# Shaping a nanobody interface against a YbaB/EbfC family protein

The target is a YbaB/EbfC DNA-binding family protein from Micromonosporaceae.

Target sequence: MGKLDRYFEDVARIRAEGVSTNGWVTVAREHDGDIEVDIRPGMLRRCDPDQVATEIRTALFAAVADHRRQYRQLRIDYFGSPLGVEPFTPFELEHGGMQEP

Starting nanobody, numbered sequentially along the chain: QVQLQESGGGLVQAGGSLRLSCAASGRTDSINVMGWYRQAPGKEREFVATITSSGTAQYADSVKGRFTISRDNAKNTVYLQMNSLKPEDTAVYYCAALLSSDDSGYSGDDAFDYWGQGTQVTVSS

All structures and changes in binding described here are computed predictions, not laboratory measurements.

## CDR3 and CDR2 at the target's loops and strands

The first design makes the change A111G in CDR3 and is predicted to impair binding. The nanobody's A111 rests against target G23 and W24, and its backbone hydrogen-bonds to target R40. With glycine, no reliable binding arrangement emerges, perhaps because losing the methyl group both removes packing and loosens the loop.

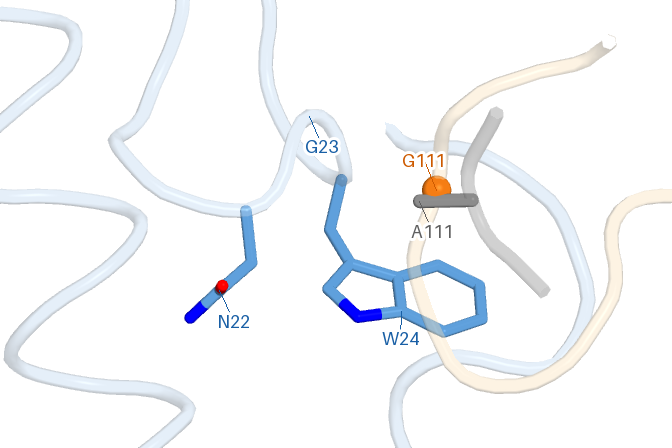
A111G beside target N22, G23 and W24, with the old side chain in gray, the new in orange and target residues in blue. Dashes in these pictures mark polar contacts in a single prediction; the text goes by what most predictions agree on, which may be fewer bonds.

S54K+D109V is also predicted to impair binding. The nanobody's S54 only grazes target E17, while the backbone of its D109 hydrogen-bonds to target R46. The variant cannot be placed with confidence, and neither change can be blamed alone.

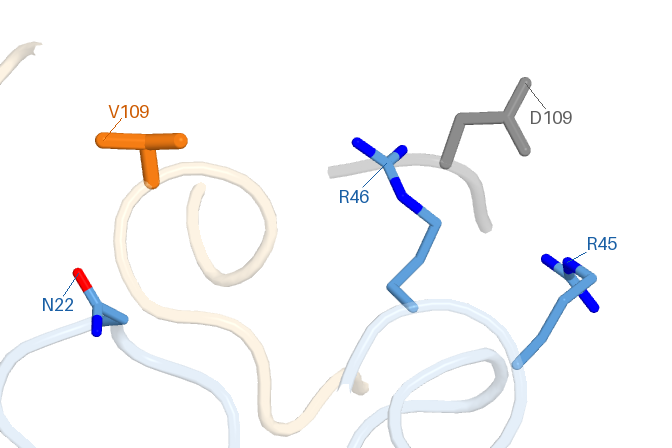
D109V laid onto the earlier design's pose, near target N22, R45 and R46.

With F112N, predicted binding is impaired. The original CDR3 ring lies against target N22 and G23, and the bound position becomes uncertain without it. A small polar amide probably cannot cover this loop as a broad aromatic face does.

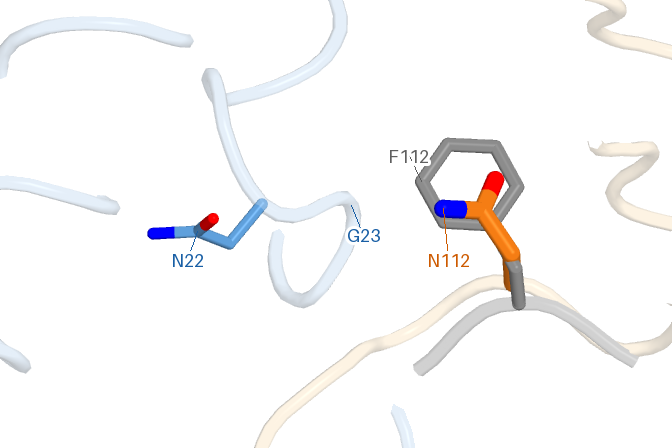
F112N laid onto the earlier design's pose, beside target N22 and G23.

In CDR2, T52R is predicted to impair binding. The threonine sits against target E17, so arginine might seem to offer a salt bridge, yet no dependable complex results. There may be too little room for so long a side chain. The starting sequence remains the working design.

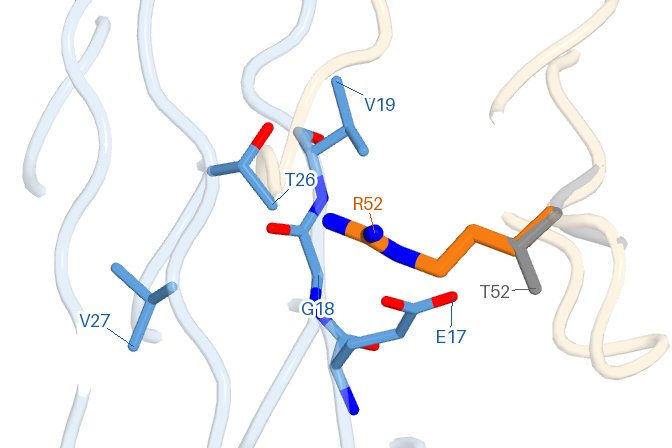
T52R laid onto the earlier design's pose, near target E17, G18, V19 and T26.

D110F, in CDR3, is predicted to improve binding greatly. The aspartate only brushes target W24 and R46, whereas phenylalanine settles against target N22, and the nanobody shifts on the target. In CDR2, S54 gains a hydrogen bond to target E17, T56 packs against that same glutamate, and Q58 meets target V19.

The shift costs CDR3 the backbone hydrogen bonds from D109 to target R46 and from A111 to target R40, along with F112's contact with target G23. Trading a little-used charge for an aromatic surface seems to allow a better overall fit despite these losses. This becomes the working design.

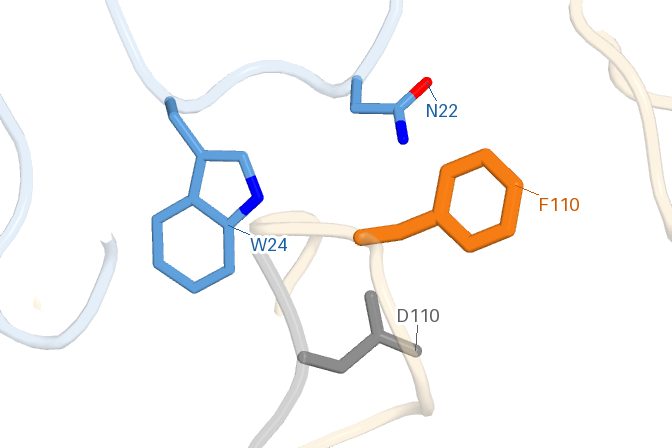
D110F beside target N22 and W24, with the old binder laid onto the new pose.

## CDR2 near target E17 and D66

T56D is predicted to impair binding severely. The nanobody's T56 contacts target E17 and D66, both acidic, and the aspartate variant has no trustworthy placement. Repulsion from adding a negative charge beside them is a likely reason.

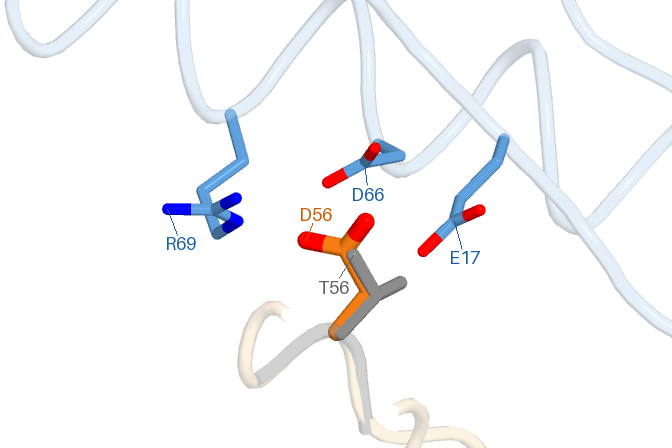
T56D laid onto the earlier design's pose, near target E17, D66 and R69.

The pair T56Y+Y106D sharply impairs predicted binding too. It replaces that same threonine and a CDR3 tyrosine that hardly reaches target R46, leaving the complex poorly defined. A ring at position 56 may crowd the site, but this design cannot separate the two effects.

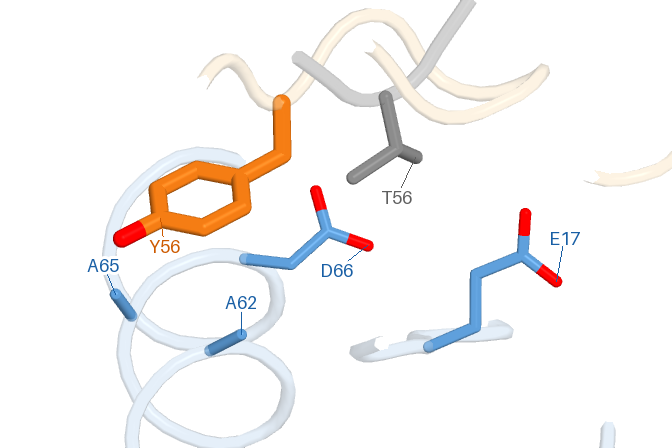
T56Y among target E17, A62, A65 and D66.

## CDR3 near target W24 and R46

For A111V, binding is predicted to be greatly impaired. In the working design, the alanine touches target G23 and W24 and shares a backbone-to-backbone hydrogen bond with target N22. Valine yields no credible complex, possibly because it branches right beside the backbone and obstructs this close approach.

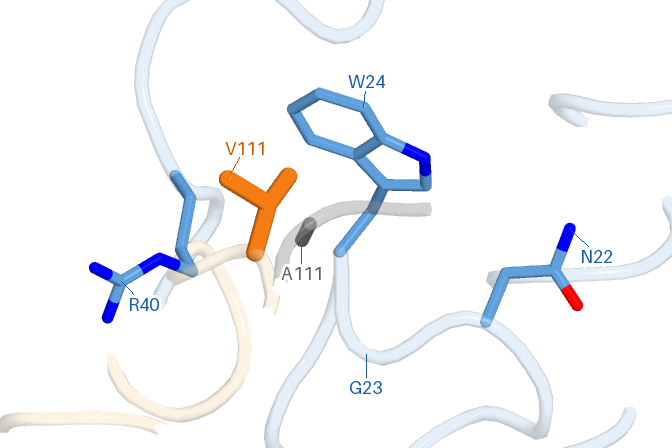
A111V laid onto the earlier design's pose, with target N22, G23, W24 and R40.

Y106G is predicted to improve binding. Where tyrosine scarcely meets target R46, the glycine backbone hydrogen-bonds to it, and the nanobody's F112 regains contact with target G23. Glycine's flexibility may let CDR3 turn its backbone toward the arginine. The change joins D110F in the working design.

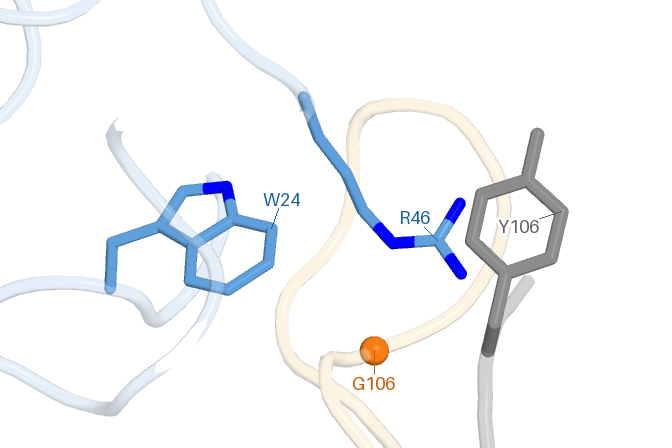
Y106G beside target W24 and R46.

Next door, S107D leaves predicted binding about the same. Serine and aspartate both merely skim target R46, so the opposite charges form no salt bridge. The change is not kept.

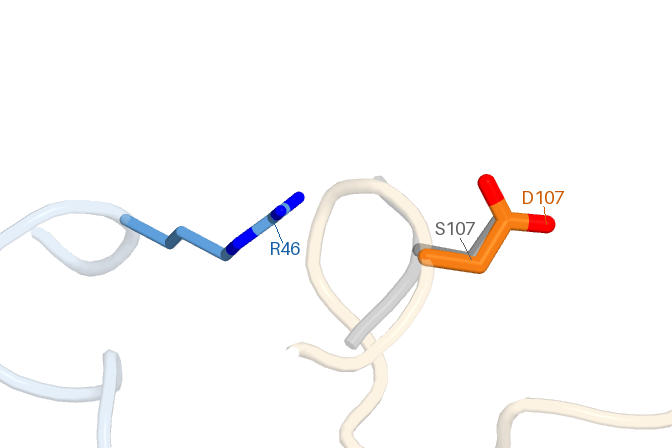
S107D near target R46.

## CDR side chains across the target's helices, strands and loops

T56S+D109M is predicted to improve binding. The nanobody's S56 still packs against target E17 and D66, and its hydrogen bond to E17 now goes to that residue's backbone. In CDR3, M109 keeps the aspartate's backbone hydrogen bonds to target N22 and W24 while adding packing against target R46 and Q51. Elsewhere in the nanobody, Q58 gains a hydrogen bond to the backbone of target T58, and L98 reaches target G23.

Methionine's flexible, nonpolar chain plausibly suits the carbon-rich stems of arginine and glutamine, although the credit belongs to the pair. Both changes enter the working design.

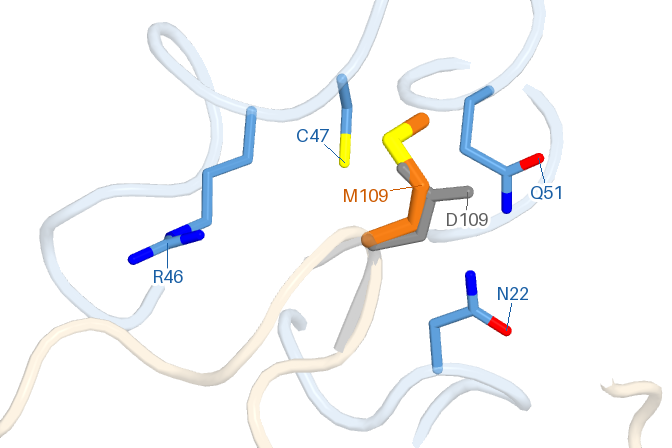
D109M among target N22, R46, C47 and Q51.

A111M is predicted to impair binding. Methionine preserves alanine's contacts with target N22, G23 and W24 and also reaches target R40, which gains a hydrogen bond from the backbone of nanobody S100. These contacts do not explain the decline, but glycine, valine and methionine have now each fared worse than alanine.

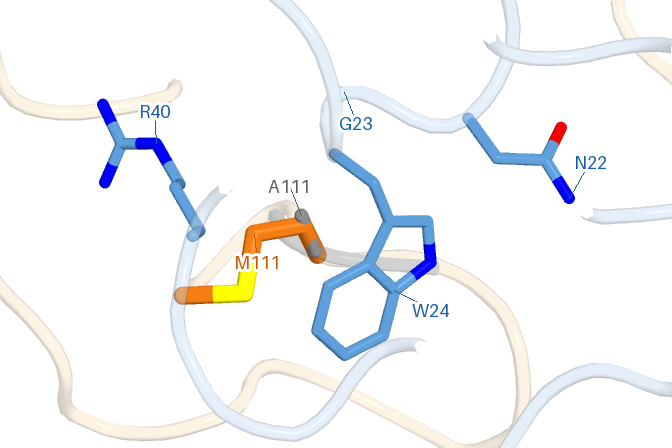
A111M beside target N22, G23, W24 and R40.

Predicted binding is likewise impaired by V33N+S56G. In CDR1, asparagine keeps valine's contact with target V19 and adds a hydrogen bond to target T26. In CDR2, glycine loses serine's hydrogen bond and nearly all contact with target E17 and D66. Nanobody T50 and T52 pick up target V19 and G18 respectively, while its L98 leaves target G23. The missing serine side chain may be the main cost, though a polar group beside target V19 could also contribute.

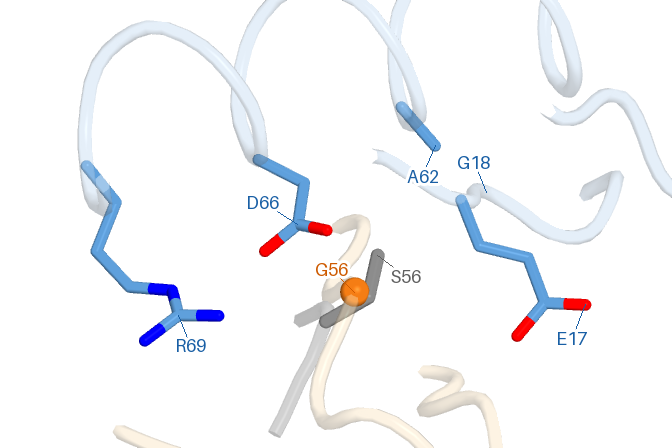
S56G near target E17, G18, A62, D66 and R69.

Applied to the present working design, S107D again makes essentially no difference to predicted binding. Either residue stays at the fringe of target R46, and serine is retained.

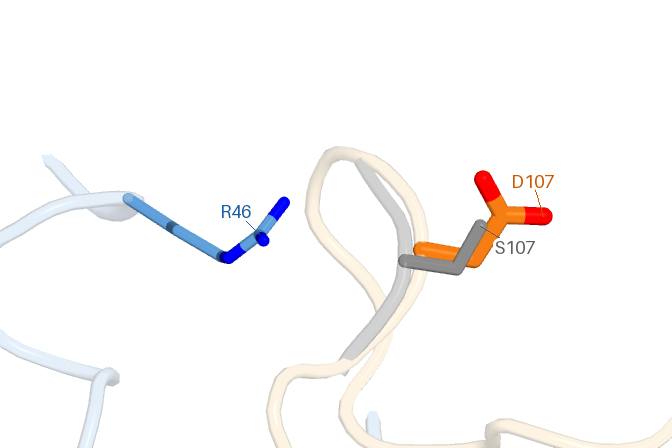
S107D alongside target R46.

S54G+L98W is predicted to impair binding. In CDR2, serine's hydrogen bond to target E17 gives way to one from the glycine backbone to target R69. In CDR3, tryptophan keeps leucine's contact with target R40 but exchanges target G23 for V19. The nanobody's A111 backbone regains its bond to target R40, while its F112 loses target N22. A looser hold on E17 or on the target's N22–G23 loop could be responsible, and the pair is set aside.

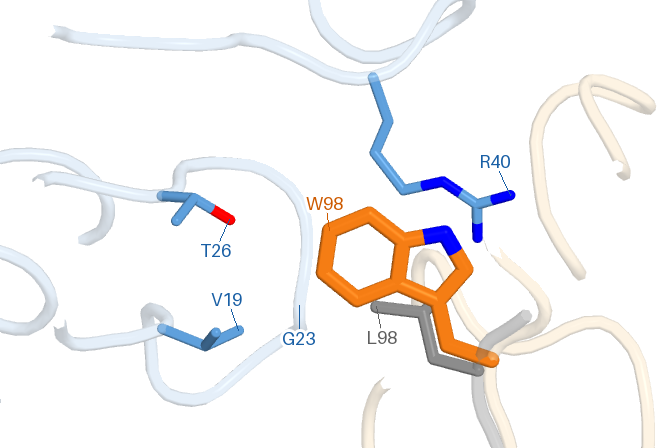
L98W among target V19, G23, T26 and R40.

With S54N+S56Y, binding is predicted to be strongly impaired. Both CDR2 serines hydrogen-bond to target E17, and neither replacement does: asparagine lightly touches target D66 and R69, while tyrosine lies against target A62 and A65. Nanobody T52 also loses its hydrogen bond to target E17, and nanobody Q58 loses its hold on target T58 and A62. Together, the larger residues appear to dislodge CDR2 from its hydrogen-bond network.

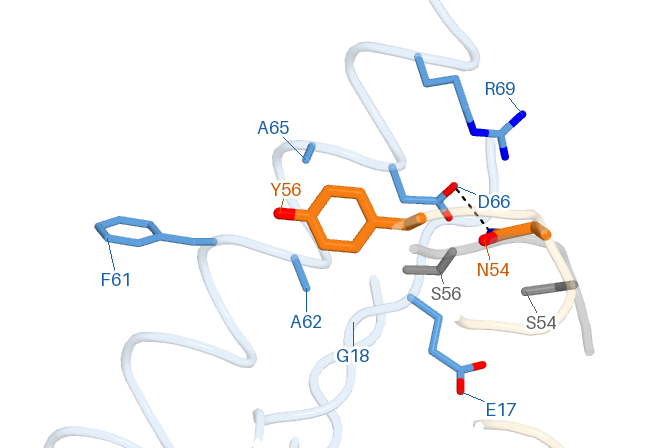
S54N+S56Y with target E17, A62, A65, D66 and R69.

## The whole interface

The best design is T56S+Y106G+D109M+D110F. It has a confidently modelled interface and is predicted to bind far better than the start.

Its sequence: QVQLQESGGGLVQAGGSLRLSCAASGRTDSINVMGWYRQAPGKEREFVATITSSGSAQYADSVKGRFTISRDNAKNTVYLQMNSLKPEDTAVYYCAALLSSDDSGGSGMFAFDYWGQGTQVTVSS

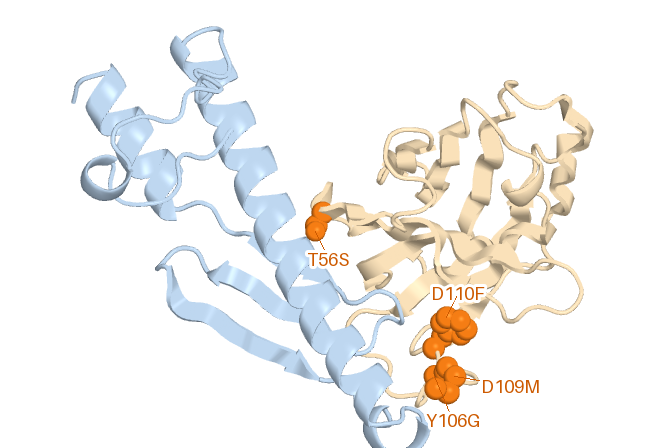
The final complex, with the target pale blue, the nanobody pale orange and side chains that differ from the start as orange spheres.

The predictions favor a CDR3 that covers the target's N22–W24 loop with nonpolar side chains and hydrogen-bonds to it through the backbone. That means phenylalanine at 110 and 112, and alanine at 111 in preference to smaller or larger residues. Near target R46 they favor glycine at 106 and, as part of a paired change, methionine at 109. An acid at 107 adds nothing evident.

In CDR2, they favor small hydroxyl-bearing residues at 52, 54 and 56, all hydrogen-bonding to target E17, with the nanobody's Q58 bridging the target's strand and helix. Further modelled support comes from nanobody V33 at target V19, framework Y37 and F47 at target T21, and nanobody L98 and D113 at target R40, though none of these is varied alone.

The predictions disfavor arginine at 52, negative charge at 56, asparagine at 112 and, on the evidence of paired changes, bulky residues at 54 and 56. Across this surface, they appear to reward a close fit more than a longer reach or a nearby opposite charge.